The starting design was a 93-residue minibinder lying across a largely helical face of cytochrome c from Cellvibrionales.

Target: MKKLTLTSALSGLIWLSLPSMAHIEQSEPFQSLRQSYFALLGMTFAPMGDMVKGKIEWDNGRFNSWANDLQNVAQVGVERGFAPGSEQGTTRAKPEIWSNMADFQSKLEDFRSAAAKLAEISAQGDSVASREQFIATGGTCKACHDEYKSKDYLY

Starting binder: PFFFFDFDFDDDDDYLELIIAFIIEAIEEGKMTEETLKSLKRFMSIMSKKQAAKLIVQFSKRMKKEKDDDKKKKAKEVIKFLLEVLEEKDDDD

Structure prediction before any mutation:
Amino acid sequence: MKKLTLTSALSGLIWLSLPSMAHIEQSEPFQSLRQSYFALLGMTFAPMGDMVKGKIEWDNGRFNSWANDLQNVAQVGVERGFAPGSEQGTTRAKPEIWSNMADFQSKLEDFRSAAAKLAEISAQGDSVASREQFIATGGTCKACHDEYKSKDYLY
Amino acid sequence: PFFFFDFDFDDDDDYLELIIAFIIEAIEEGKMTEETLKSLKRFMSIMSKKQAAKLIVQFSKRMKKEKDDDKKKKAKEVIKFLLEVLEEKDDDD
């Protein structure tokens, strides 16, 4: 991992002269938490989707291993990444999250519940039930994304 | 930078492919039960009428290539069910 070389040091020297640079640094840990959480979800959820679609040969044990990883990531308290004032800066998170926190949290719990059920069902080795619950879990992701995720990434 | 898979639940083709694979597996395992059909109806309830119609077309195209007569018969029964669900959907969806 060599991305933290000279460029990071130079950026650090510049921030002392710009109020906007200091403001950006205040929001960065929250944005990083959110991005890392959803990246980890994607890295576990995507190979399961490939297996359901037949791009990867079906294997009950491997599917269950990924479902367990997804469940573990889902339980991380990503709400800490949505603290008041963290809506600023580059993000795909719509500002409506911060004004509708109870609904957003409800959708996170729906996802967590679906992911837990996916891990439980996939341990039983029933490929039909596993596909069924995987699609249901994806539905909880879509429900949240339809309301709270913008189409454009700004980095 | 992080290495990660780009997964987008808003991609209609991905979502429809997942559902088609589920239907085919349920037919192959002899598990197209009443409970399985209820799940399929729930999956259709969160998509637009246009998306639901596309699902039926894509599933029909996939099953035209099926050579097993029993699987083709079961697929026609599923298509009839999907068409009934489609007719019940609100056009505002």

The binder's phenylalanine-rich opening loop reached target A39, F45 and A46. Its first helix rested L18 near target V52 and F134, and F22 against V128, R131, E132 and I135. From its second helix, S39 and F43 also met target E132.

All structures here were modelled, and every binding outcome is a prediction drawn from them, not a measurement. Each mutant was built on the best design so far, called the reference.

## Mutant 1: D14→L, Y15→R

When D14→L and Y15→R were applied, predicted binding stayed about the same. L14 still touched target K53 but could not keep the salt bridge. R15 reached target K142, bringing like charges together. The binder shifted and its loop found new contacts, which may have compensated. Neither replacement was kept.

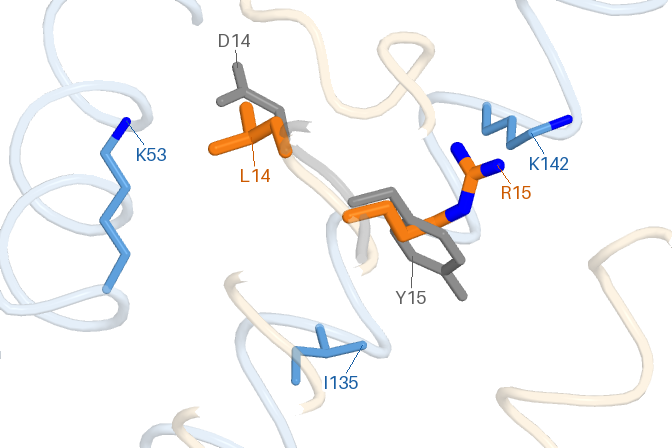
Binder D14→L and Y15→R by target K53, I135 and K142, with old side chains gray, new ones orange and target residues blue. These views use one predicted model apiece and draw its polar contacts as dashes; the text goes by what most predictions agree on, which may be fewer bonds.

## Mutant 2: D8→S, F22→S

Under D8→S and F22→S, predicted affinity moved downward. D8 had only grazed target K149, whereas F22 had covered target V128, R131, E132 and I135. Serine hardly reached that patch, and binder S39 lost target E132 as the binder moved. The missing ring was the likelier cause, though it was not tested alone.

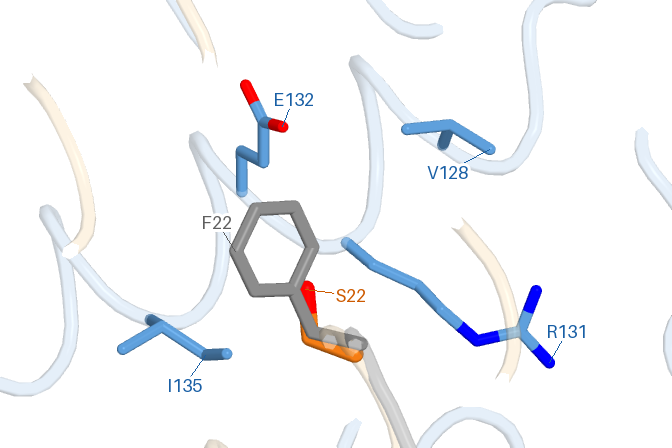
Binder F22→S with target V128, R131, E132 and I135.

## Mutant 3: T36→R

With T36→R introduced, predicted binding improved. Threonine had made no lasting contact. Arginine lay against target V128 and E132 and formed a salt bridge with the latter, so its reach probably put an idle position to work. This became the reference.

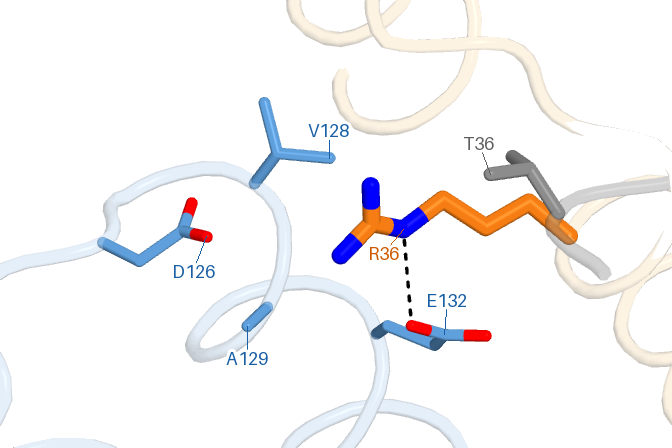
Binder T36→R with target D126, V128, A129 and E132.

## Mutant 4: F7→D, F43→W

F7→D with F43→W seemed to diminish modelled affinity sharply. Aspartate gave up the ring's contacts with target F45 and G49, a nonpolar surface with little to offer a charge. W43 kept target E132 and I135 but lost A136. Either change could have done the damage.

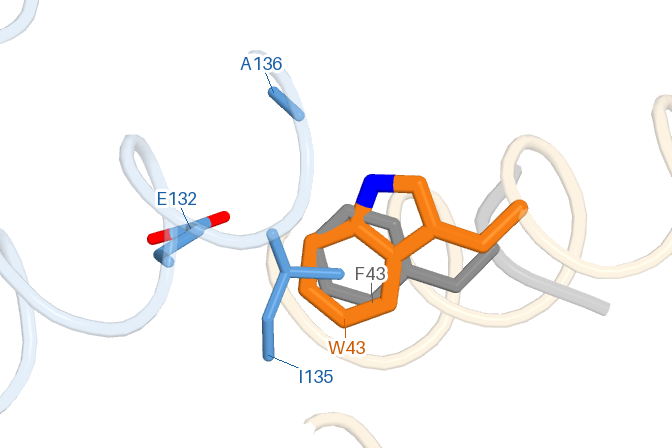
Binder F43→W with target E132, I135 and A136.

## Mutant 5: R36→W, F43→Y

The thing to know about R36→W with F43→Y is that the pair greatly weakened the predicted interaction. Both original residues had touched target E132, and tryptophan could not supply R36's salt bridge. The mutant had no reliable placement on the target, so its contacts could not explain the result.

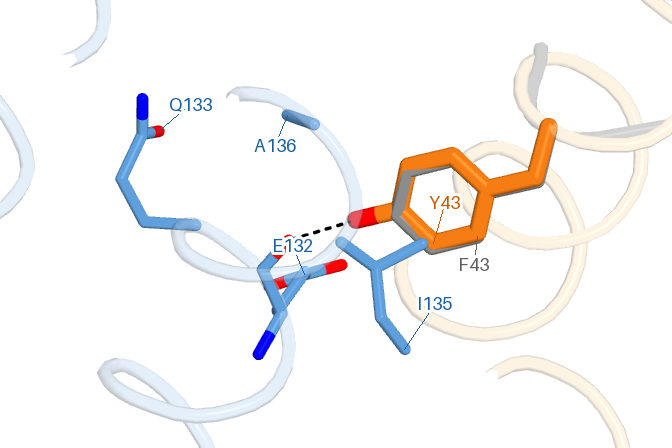
Binder F43→Y with target E132, Q133, I135 and A136.

## Mutant 6: I19→V, A26→S

Next came I19→V with A26→S, and the result was a far looser predicted binder than the reference. The shorter valine only brushed target I135, while position 26 stayed marginal to target V128. Binder L18 also lost I135, and F22 lost V128 and R131, suggesting that these small changes unsettled the first helix's fit.

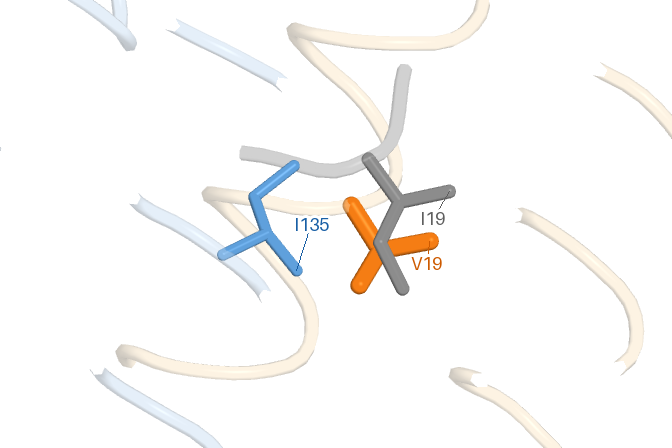
Binder I19→V beside target I135.

## Mutant 7: F43→L

When F43→L was applied, predicted binding weakened. Phenylalanine had spanned target E132, I135 and A136, but leucine held only I135, and the binder shifted. Being hydrophobic was apparently not enough without the ring's shape.

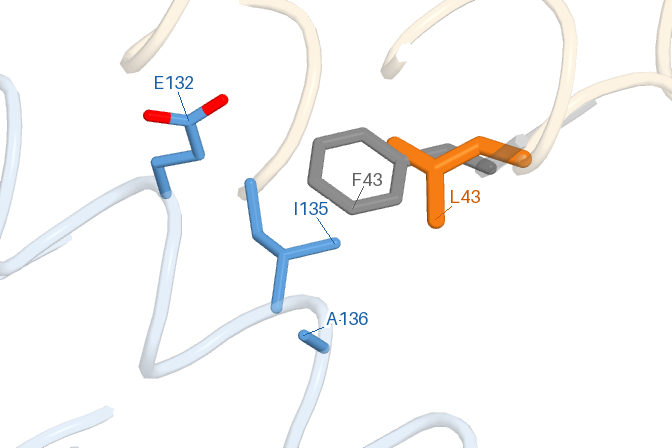
Binder F43→L with target E132, I135 and A136.

## Mutant 8: F7→W, I19→W

Under F7→W and I19→W, computed affinity fell. W7 left target F45 and G49 for G42 and A46, while W19 touched only I135, as isoleucine had. Binder S39 and F43 both lost target E132, so the added bulk may have pushed the second helix out of place.

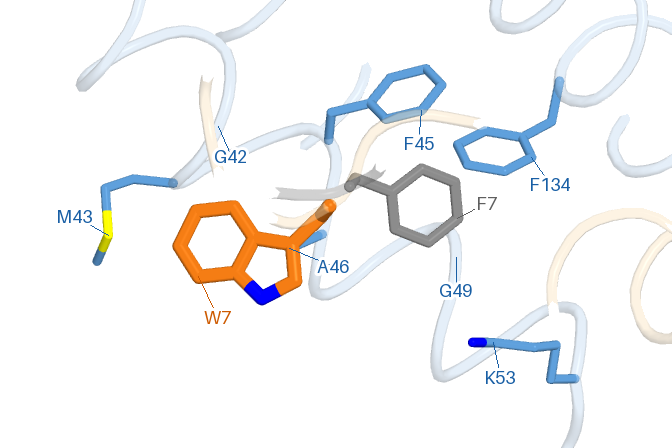
Binder F7→W with target G42, F45, A46, G49 and their neighbours.

## Mutant 9: D10→N, F43→Y

With D10→N and F43→Y introduced, predicted binding weakened. N10 removed a like-charge approach to target D146 but made no stable contact. Y43 kept target I135 and A136, trading its packing against E132 for a hydrogen bond to that residue's backbone. The hydroxyl may have been a poor fit, but the pair left that unresolved.

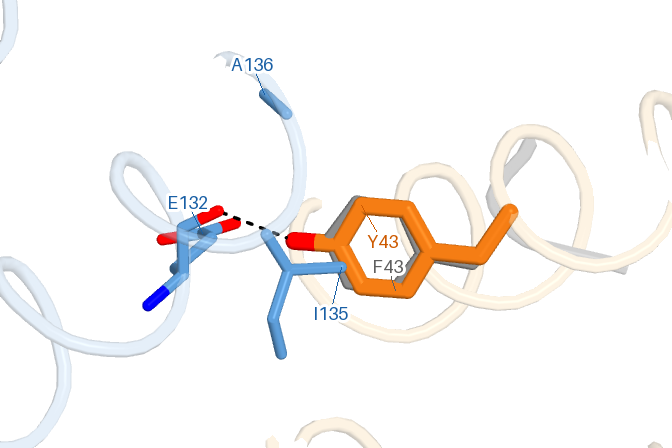
Binder F43→Y with target E132, I135 and A136.

## Mutant 10: F2→Y

F2→Y seemed to leave modelled affinity intact. Phenylalanine had touched target Q35, and tyrosine found no lasting partner, suggesting that this contact mattered little. The reference stayed as it was.

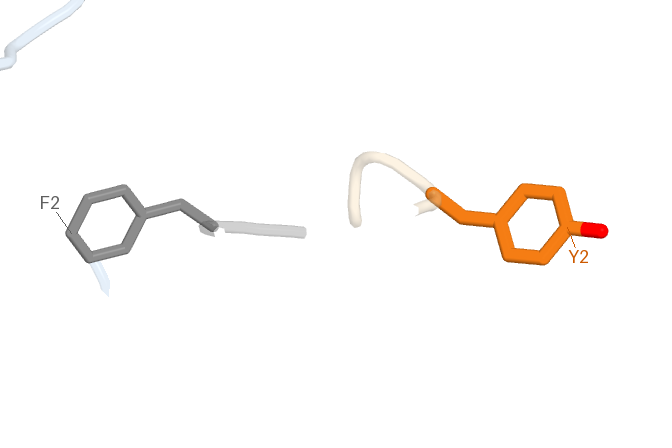
Binder F2→Y, with the old binder overlaid on the new pose and no target residue near enough to draw.

## Mutant 11: F4→A, E29→D

F4→A with E29→D weakened the predicted interaction. Alanine lost F4's contact with target R92, while D29 still touched target V128. The binder shifted, and its K31 lost both V128 and a salt bridge to target D126. That loss may have outweighed the loop's new contacts with target P47, D50 and I56.

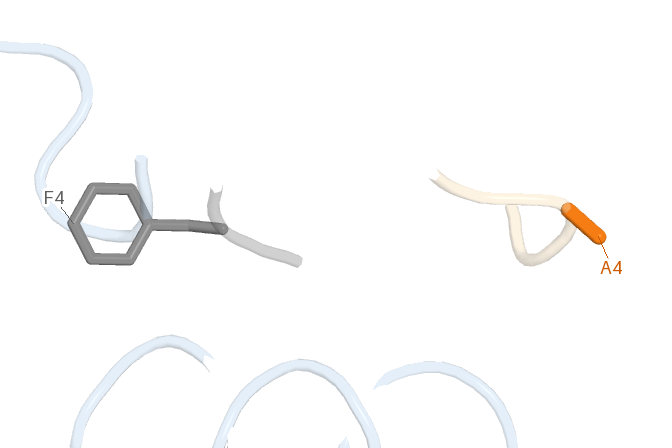
Binder F4→A, with the old binder overlaid on the new pose and no target residue in range.

## Mutant 12: R36→Y

Here R36→Y was evaluated, and the mutant was predicted to bind about as tightly as the reference. Tyrosine still covered target V128 and E132, and it hydrogen-bonded to the backbone of A129. Binder R42 took over the salt bridge to E132. Covering this patch therefore seemed more important than having the charge at position 36. R36 was retained.

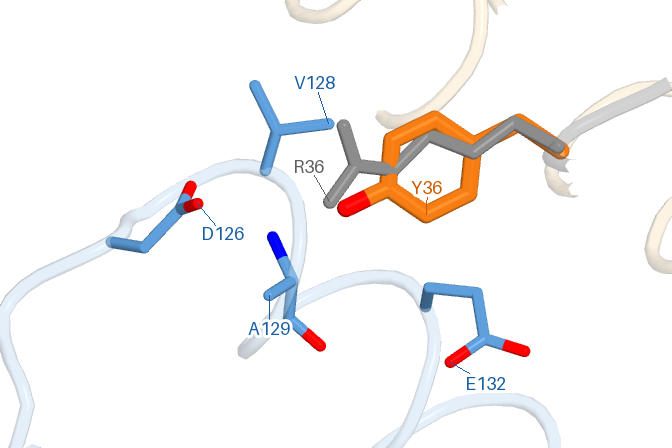
Binder R36→Y with target D126, V128, A129 and E132.

## Mutant 13: F2→R, F9→D

When F2→R and F9→D were applied, predicted binding barely changed. R2 lost target Q35, and D9 left target F45, G138, C141 and K142 for a salt bridge with K151. Binder F5 moved onto F45 and F7 onto K142, so the rearranged loop probably covered for the missing ring. The pair was not kept.

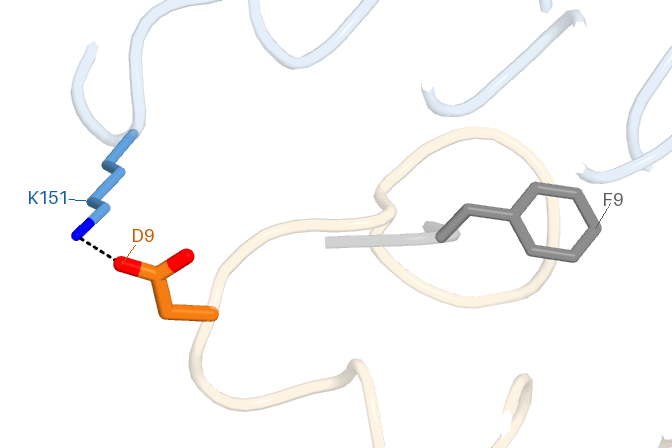
Binder F9→D beside target K151, with the old binder overlaid on the new pose.

## Mutant 14: F43→V

Under F43→V, predicted affinity dropped. Like leucine, valine kept target I135 but lost E132 and A136. The binder also shifted, taking its F7 off target F45. This second single replacement supported the idea that the site suited phenylalanine's broad, flat side chain.

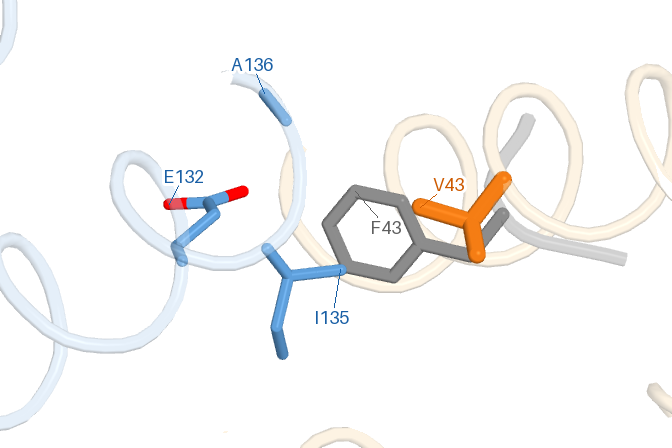
Binder F43→V with target E132, I135 and A136.

## Mutant 15: E17→M, L18→K

With E17→M and L18→K introduced, predicted binding stayed about level. M17 touched target K53 as glutamate had. K18 lost target G49 but kept V52, K53, F134 and I135, presumably through its long hydrocarbon stem. Leucine did not look essential, but the reference was unchanged.

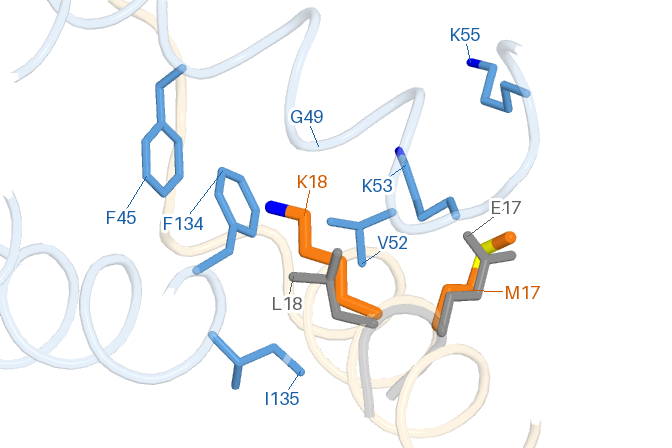
Binder E17→M and L18→K with target G49, V52, K53, F134 and I135 among the surrounding residues.

## Mutant 16: F7→Y, S39→A

F7→Y with S39→A seemed to diminish computed affinity. Y7 exchanged target F45 and G49 for A46. Binder A39 still touched target E132 but lacked the hydroxyl to hydrogen-bond with it, and binder K31 lost target D126 and V128. Any of these losses could have contributed.

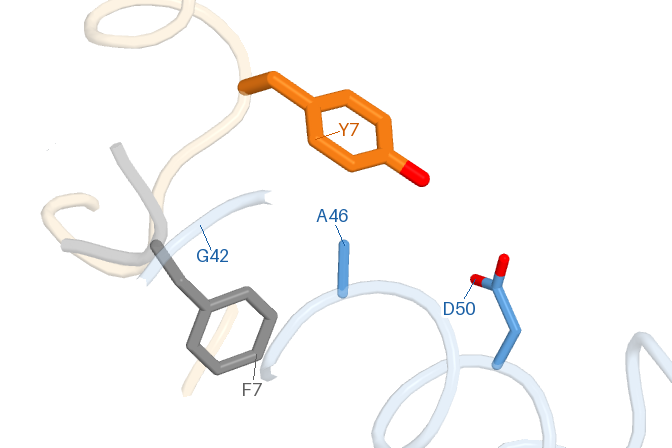
Binder F7→Y near target G42, A46 and D50, with the old binder overlaid on the new pose.

## Mutant 17: F4→K, Y15→W

F4→K with Y15→W strengthened the predicted interaction. K4 gave up target R92. Y15 had rested on target I135 alone, but W15 extended across G138, G139 and K142, where the glycines plausibly left room for a large ring. The binder's loop also gained contacts with target P47, D50 and K55. Tryptophan was the likelier contributor, though it was not isolated, and both replacements entered the reference.

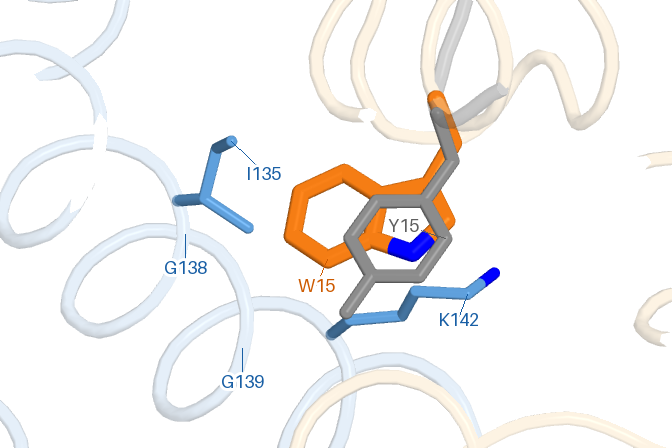
Binder Y15→W with target I135, G138, G139 and K142.

## Mutant 18: F9→P, L18→A

The pair evaluated here was F9→P with L18→A, and it gave a tighter predicted binder than the reference. P9 kept target F45 but lost C141 and H145, and A18 only skimmed target V52, K53 and I135. However, binder F7 and W15 both reached target F134, and W15 exchanged K142 for F45. The smaller side chains may have made room for those rings. Both replacements were kept.

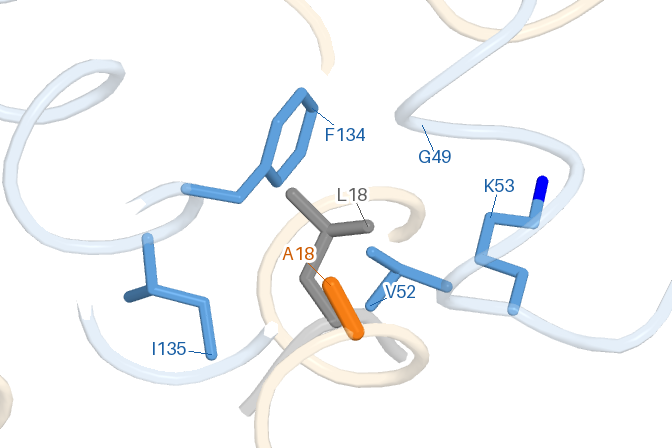
Binder L18→A with target G49, V52, K53, F134 and I135.

## What the target wants

The best design combined F4→K, F9→P, Y15→W, L18→A and T36→R. It had a confidently modelled interface and was predicted to bind far better than the start.

Final binder: PFFKFDFDPDDDDDWLEAIIAFIIEAIEEGKMTEERLKSLKRFMSIMSKKQAAKLIVQFSKRMKKEKDDDKKKKAKEVIKFLLEVLEEKDDDD

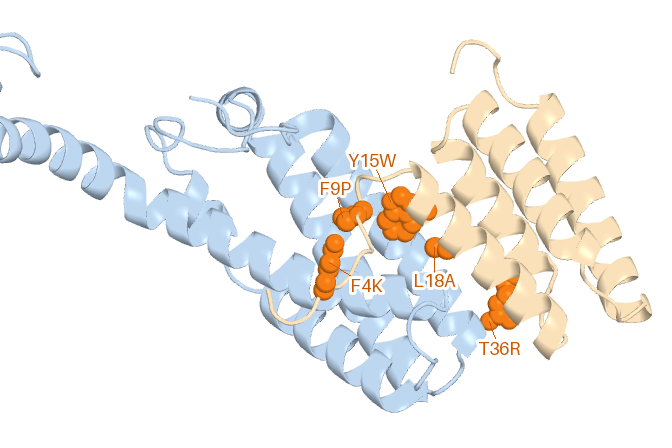
The final complex, with the target pale blue, the binder pale orange and side chains changed from the start as orange spheres.

The predictions favored an aromatic core, with binder F7 and W15 against target F45 and F134, and smaller residues at 9 and 18 alongside them. Around target I135, they favored keeping binder I19, F22 and F43. The evidence was clearest for F43, since the others changed only in pairs.

Position 36 did best with a side chain long enough to cover target V128 and E132, either arginine or tyrosine. The polar rim also looked worth preserving, especially binder S39's hydrogen bond to target E132 and binder K31's salt bridge to target D126. Position 2 was forgiving.

The changes to avoid, by these predictions, were aliphatic replacements at 43 and, less certainly, other rings there, any replacement of F7, shrinking F22, or resizing I19.